Side-chain changes in a minibinder against ketopantoate hydroxymethyltransferase

The target was ketopantoate hydroxymethyltransferase.

Target sequence: MINQSFINDVATYIEQRISSVRINNSYVIDNFVVKEVQECCVAMEILVPHGSVDTITVIDLLDENGKVISTNDVVVPITSDTVILQSFEVMEG

Starting binder sequence: QETEFELIADKDAQDGVLYIFQFIFIEDENGDLVFLPATTFRFEVEKIEDNGEPARVRMRARVVERREEELDEELEERVERARRRFERIRRRRQ

Predicted structure:
């Protein structure tokens, strides 16, 4: 049985590993509006400016060395400055 | 993708299974949060100390499954919990 302190430590680890967000393999955002841990949960918010890309098709999370931690394929047309919110919730199985 | 990681834990930590749920939302022009598909990662966690009992032990978490989730009633409850979390964070920043 995995204890709660370990669960919280995993959430902290995830938050600390994530250093930037890369959009469409090209546009990199490293200034987060929100990047925090609340118990077993990571919460992140970034702003994608209008004009950076026409449509968001790939969202990558990168570590400090630029290695991909996670990647998601999406389809989000950008018509104005767009806020992306991401969270990770850690749970015992 | 990341396949494993190690953390130091208290010596009474035990092996087990860990789930990490990833949710992504886009805020539209009206301020409404539009949910994108969720991703679930399942990890097996094991103690890797083999010859001693230090005050702390090293634990390895290794991903054994990655799944993109389709929206259903159970997932909607988790999504709504995440949405409420962001709303609380934003209120604190006002």
């Amino acid at each position: 049985m995995i204890n709660q302190s370990f669960i919280n430590d995993v959430a902290t680890y995830i938050e600390q590993r994530i250093s930037s967000v890369r959009i469409n393999n090209s546009y990199v955002i490293d200034n987060f509006v929100v990047k925090e841990v609340q118990e077993c949960c990571v919460a992140m918010e970034i702003l994608v400016p209008h004009g950076s890309v026409d449509t968001i098709t790939v969202i990558d999370l990168l570590d400090e060395n630029g290695k991909v931690i996670s990647t998601n394929d999406v389809v989000v047309p950008i018509t104005s400055d767009t806020v992306i919110l991401q969270s990770f919730e850690v749970m015992e199985g | 993708q990341e396949t494993e990681f190690e953390l130091i834990a208290d010596k009474d930590a035990q092996d087990g299974v860990l789930y990490i749920f990833q949710f992504i939302f886009i805020e539209d022009e009206n301020g409404d949060l539009v949910f994108l598909p969720a991703t679930t990662f399942r990890f097996e966690v094991e103690k890797i100390e083999d010859n001693g009992e230090p005050a702390r032990v090293r634990m390895r978490a290794r991903v054994v499954e990655r799944r993109e989730e389709e929206l259903d009633e159970e997932l909607e409850e988790r999504v709504e919990r995440a949405r409420r979390r962001f709303e609380r964070i934003r209120r604190r920043r006002q």

All structures and effects on binding described here were computed rather than measured, and may be mistaken.

The first design, F5Y/L7R, was predicted to diminish binding. On the binder's first strand, L7 had lain against the target's helical residues F6, D9, V10 and Y13, whereas arginine found no lasting partner. Tyrosine at position 5 kept target Y13 but lost V10. This largely nonpolar face probably suited leucine better than a charged side chain, although the two changes were not separated. The starting binder remained the parent sequence.

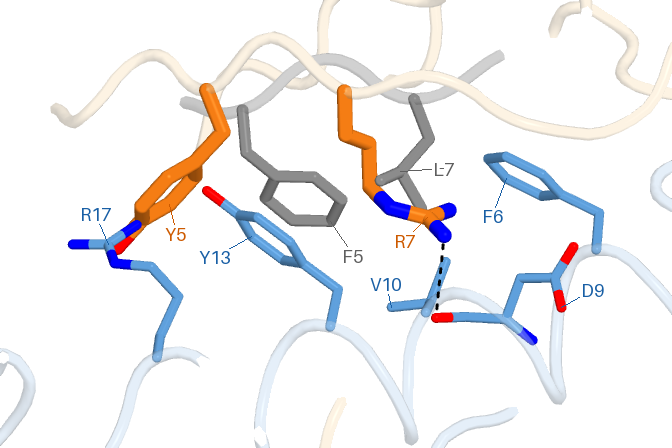
F5Y/L7R beside target F6, D9, V10 and Y13, with old side chains in gray, new ones in orange and target residues in blue. The close-ups each come from a single predicted structure, whose polar contacts are dashed; the discussion ignores those that don't recur across predictions.

Predicted affinity was also lower for F5L/E29Q. Leucine at binder position 5 likewise retained target Y13 without V10, while the new loop glutamine only grazed target T79. The smaller leucine may have covered the helix less well than phenylalanine.

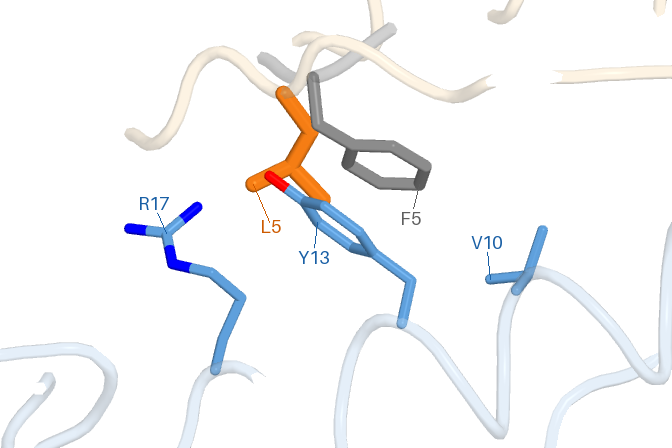
F5L with target V10, Y13 and R17.

Q22A/F86I was predicted to diminish binding. On the binder's second strand, alanine still touched target F88 but could not make glutamine's hydrogen bonds to N72 and Q86. In the binder's helix, isoleucine kept target L85 and S87 but gave up the ring's contacts with A43, M44 and Q86. Either loss could have been responsible.

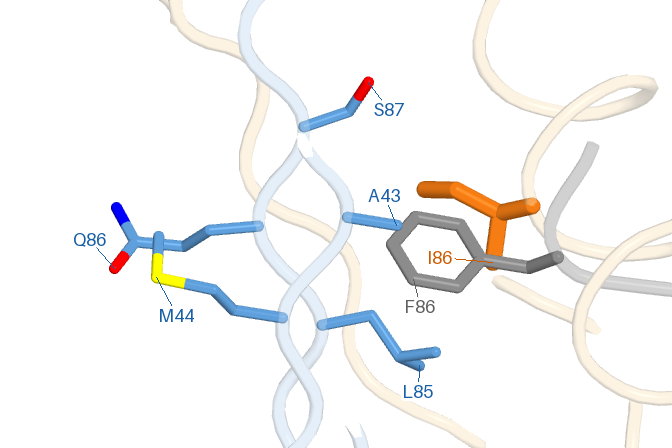
F86I with target A43, M44, L85, Q86 and S87.

V17N/F23G left predicted affinity about the same. Both second-strand positions kept their backbone hydrogen bonds, to target G93 and S87 respectively, although valine's packing against G93 disappeared. Strands pair through main-chain atoms, which may explain why these side chains were replaceable.

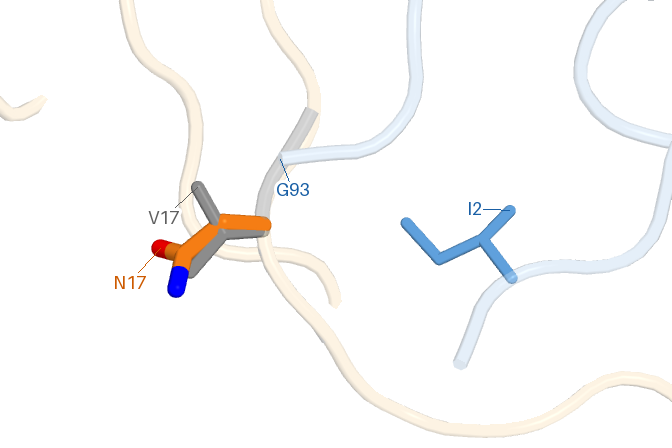
V17N near target I2 and G93.

E29S/L36R had no appreciable effect on predicted binding. On the binder's third strand, L36 had rested against target V74 and V76; arginine made no stable contact, nor did either residue at loop position 29. The leucine contact was apparently dispensable, or was offset by gains elsewhere, including a salt bridge from binder R93 to target E45.

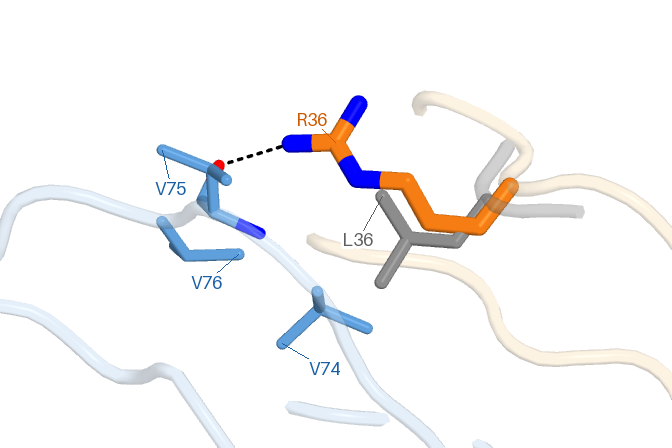
L36R beside target V74, V75 and V76.

With V17Q alone, predicted affinity was again essentially unchanged. Like asparagine, glutamine preserved the backbone hydrogen bond to target G93 and lost the packing there, further suggesting that the valine side chain contributed little.

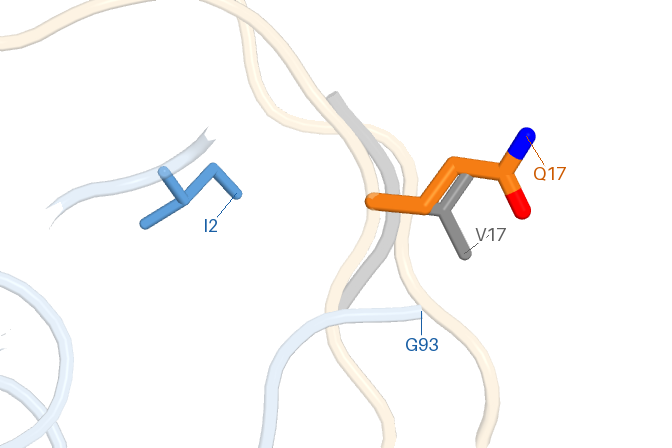
V17Q near target I2 and G93.

I26Y/L33A was predicted neither to boost nor to diminish binding. Tyrosine on the second strand kept isoleucine's contacts with target V76 and I84 and reached T82, while alanine on the third strand lost touch with target L85. A gain and a loss may have cancelled, or both may have mattered little.

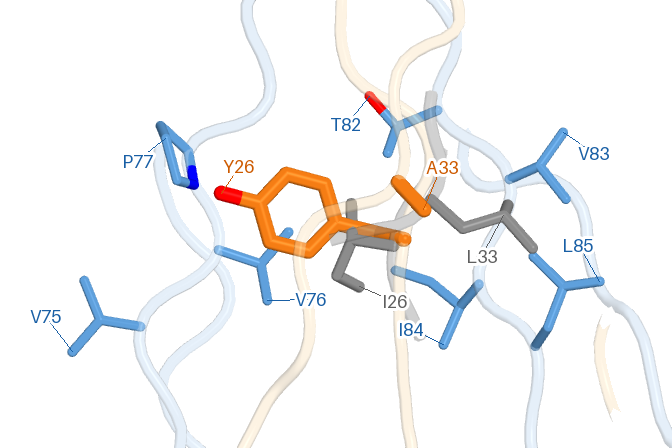
I26Y/L33A with target V76, T82, I84 and L85.

I24Y/E29V also roughly matched the parent sequence, still the starting binder, in predicted affinity. Tyrosine on the second strand retained target N72 and Q86, reached I59 and hydrogen-bonded to N72, but binder Q22 lost its own bond to that asparagine. The loop valine merely brushed target S80. The added bulk brought no evident net benefit.

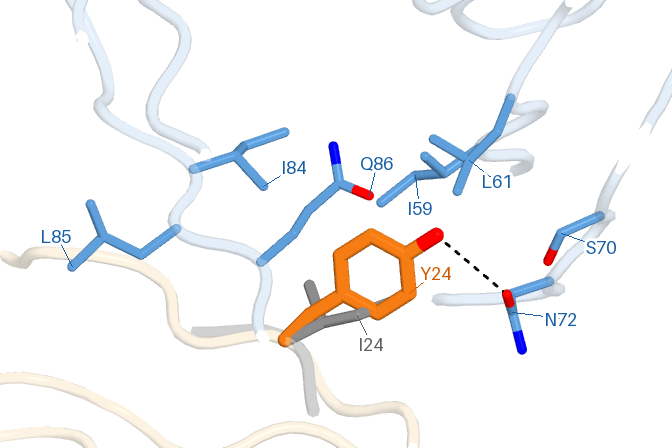
I24Y among target I59, N72 and Q86.

I24T was predicted to boost binding. Isoleucine had lain against target N72 and Q86; threonine stayed against Q86 and hydrogen-bonded to it. A small hydroxyl-bearing side chain plausibly suited these amide neighbours. The explanation may be incomplete, since binder Q22 lost its bond to target Q86 and binder R93 gained a salt bridge to target E45. This design became the parent sequence.

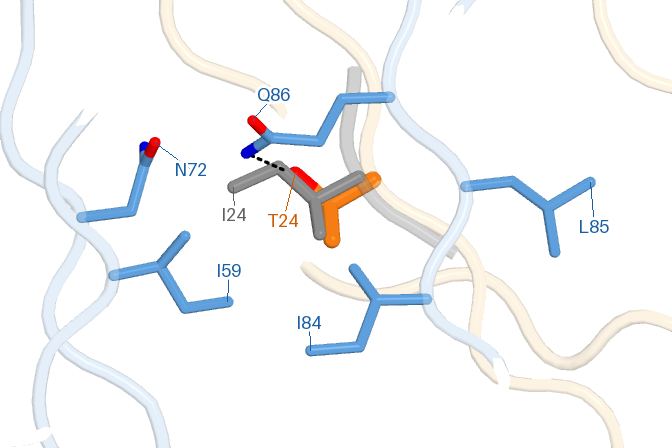
I24T among target I59, N72 and Q86.

Adding F5W/F41Y gave higher predicted affinity. Tryptophan contacted target Y13 and I14 where phenylalanine had contacted V10 and Y13, and binder I20 gave up I14. Tyrosine on the third strand only skimmed target S70, replacing a phenylalanine with no lasting contact. The broad indole seemed the likelier contributor, because it exchanged V10 for another nonpolar partner, as tyrosine and leucine at position 5 had not. It was never tested alone, and both changes were carried forward.

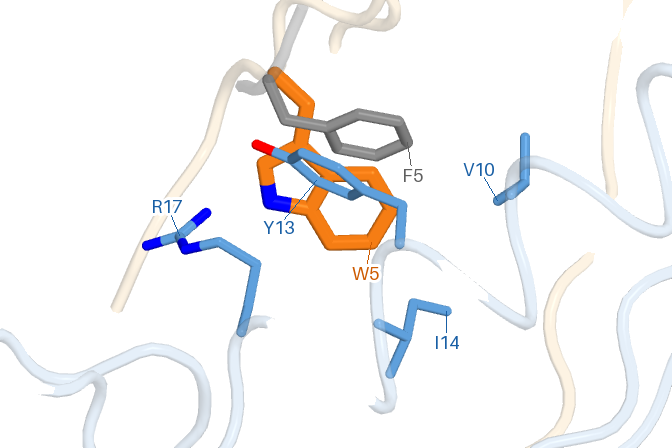
F5W with target V10, Y13, I14 and R17.

Predicted affinity was far lower with Y19H/T24F. Histidine on the second strand preserved tyrosine's backbone pairing with target M91 and its contact with G93. Phenylalanine lay against target I59, N72 and Q86 but lacked threonine's hydrogen bond. A ring without a polar group may have fitted poorly among the amides, though the earlier tolerance of isoleucine and tyrosine left the size of the drop unexplained, and histidine may have contributed.

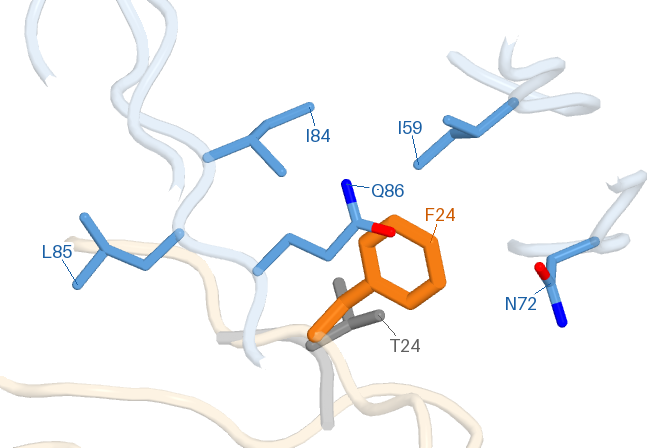
T24F among target I59, N72 and Q86.

E2D/A82R was predicted to diminish binding sharply. Near the binder's N terminus, E2 had formed salt bridges with target R17 and K67 and a backbone hydrogen bond with I69; the shorter aspartate held none of these. Arginine in the binder's helix made only glancing contact with target C41, S87 and E89, much as alanine had with S87. The binder also shifted on the target, so either lost reach or added bulk could have disturbed the fit.

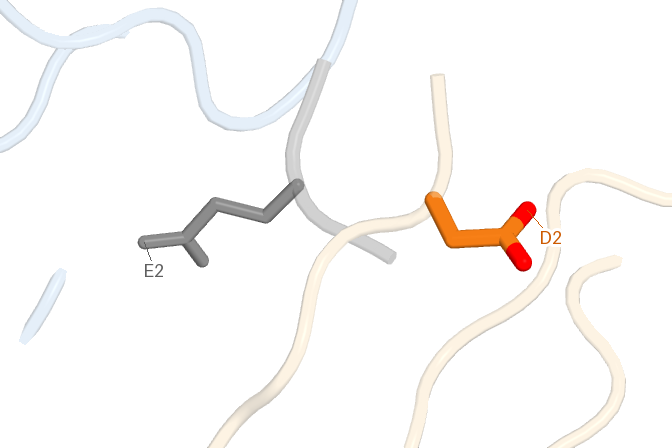
E2D, with the old binder laid onto the new pose and no target residue near enough to be drawn.

P37L/A61G was predicted to boost binding. On the third strand, leucine reached target N72, where proline had made no stable contact; position 61, on the fourth strand, had no target partner before or after. Binder Q22 regained its hydrogen bond to target Q86, and binder I20 its contact with target I14, although binder E2 lost its bridge to target R17. Replacing proline may have relaxed the strand as well as adding contact, but the glycine's share was unknown. Both changes entered the parent sequence.

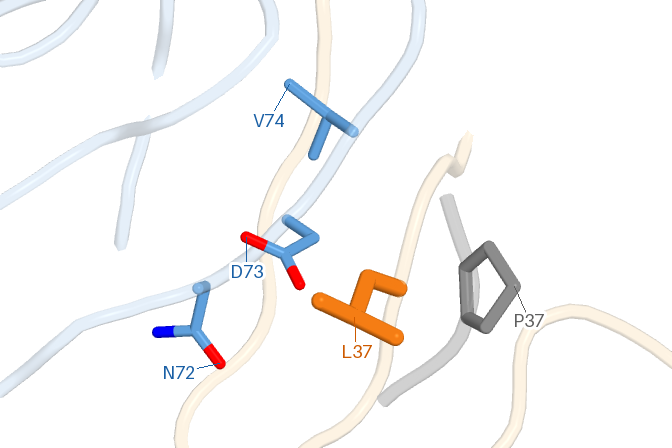
P37L beside target N72, D73 and V74.

R81L made little difference to predicted affinity. The change removed a salt bridge from the binder's helix to target E89, and leucine found no partner. Binder R78 also paired with that glutamate, which perhaps made R81 redundant. The change was not kept.

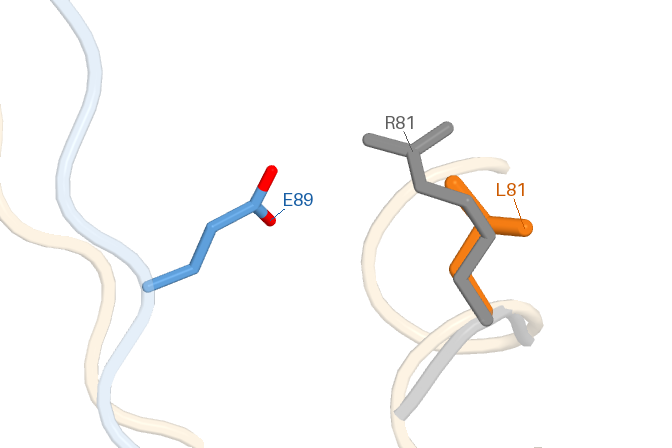
R81L near target E89.

For D12R/A82I, predicted affinity was lower. Binder loop residue D12 had made a backbone hydrogen bond with target N3, whereas arginine only brushed N3 and S5. Isoleucine in the helix, replacing an alanine that scarcely met the target, settled against target E89, and binder R78 lost its salt bridge there. Either a loosened loop or crowding of the glutamate could have accounted for the decline.

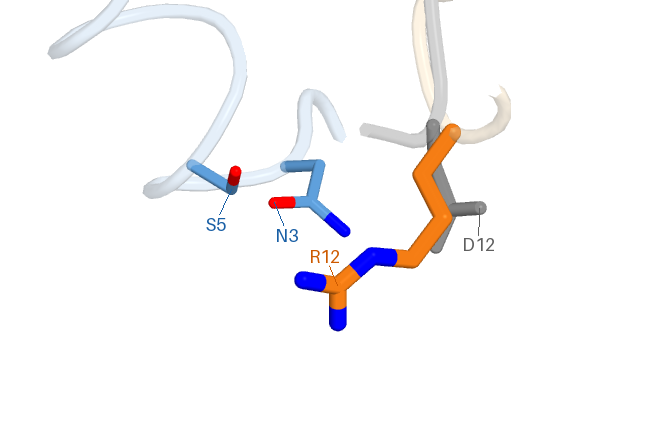
D12R near target N3 and S5.

Q22G/F23W was predicted to diminish binding greatly. Binder Q22 had hydrogen-bonded to target S70, N72 and Q86 and rested against F88, and glycine left only faint contacts. Tryptophan kept the backbone pairing with target S87 and added contacts with Q86 and E89. Loss of the glutamine network was a plausible cause, consistent with the design containing Q22A, although a more flexible strand or the bulky indole could also have mattered.

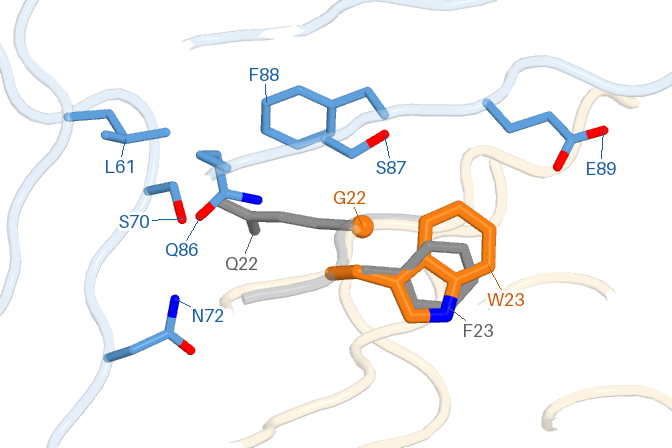
Q22G/F23W with target S70, N72, Q86, S87, F88 and E89.

The best design overall was therefore F5W/I24T/P37L/F41Y/A61G, with a confidently modelled interface and far higher predicted affinity than the starting binder.

Final binder sequence: QETEWELIADKDAQDGVLYIFQFTFIEDENGDLVFLLATTYRFEVEKIEDNGEPARVRMRGRVVERREEELDEELEERVERARRRFERIRRRRQ

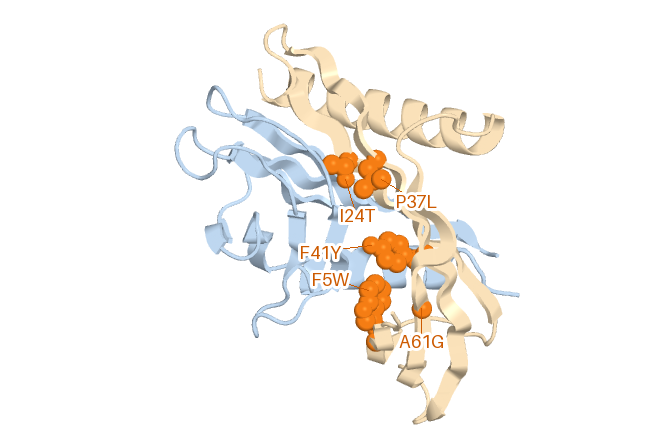
The whole final complex, with the target in pale blue, the binder in pale orange and side chains that differ from the start as orange spheres.

The predictions favored a binder whose second strand, residues 17 to 27, paired through its backbone with target V83 to G93. Along that strand they favored glutamine at 22 and threonine at 24, hydrogen-bonding into the target's S70, N72 and Q86 patch, with binder L37 alongside. The target's helical face from F6 to I14 was best met by nonpolar side chains: tryptophan at binder position 5 and leucine at 7, supported by the unvaried L18 and I20. The best design also kept an aromatic ring at 86, glutamate at 2 and aspartate at 12, while binder positions 17, 26, 33, 36 and 81 tolerated the replacements tried.

The predictions argued against trimming binder positions 2, 22 or 86, and against tyrosine or leucine at 5, arginine at 7 or 12, phenylalanine at 24 and larger residues at 82. Each of these cautions came from paired changes, and only threonine at 24 was predicted to boost binding as a single change.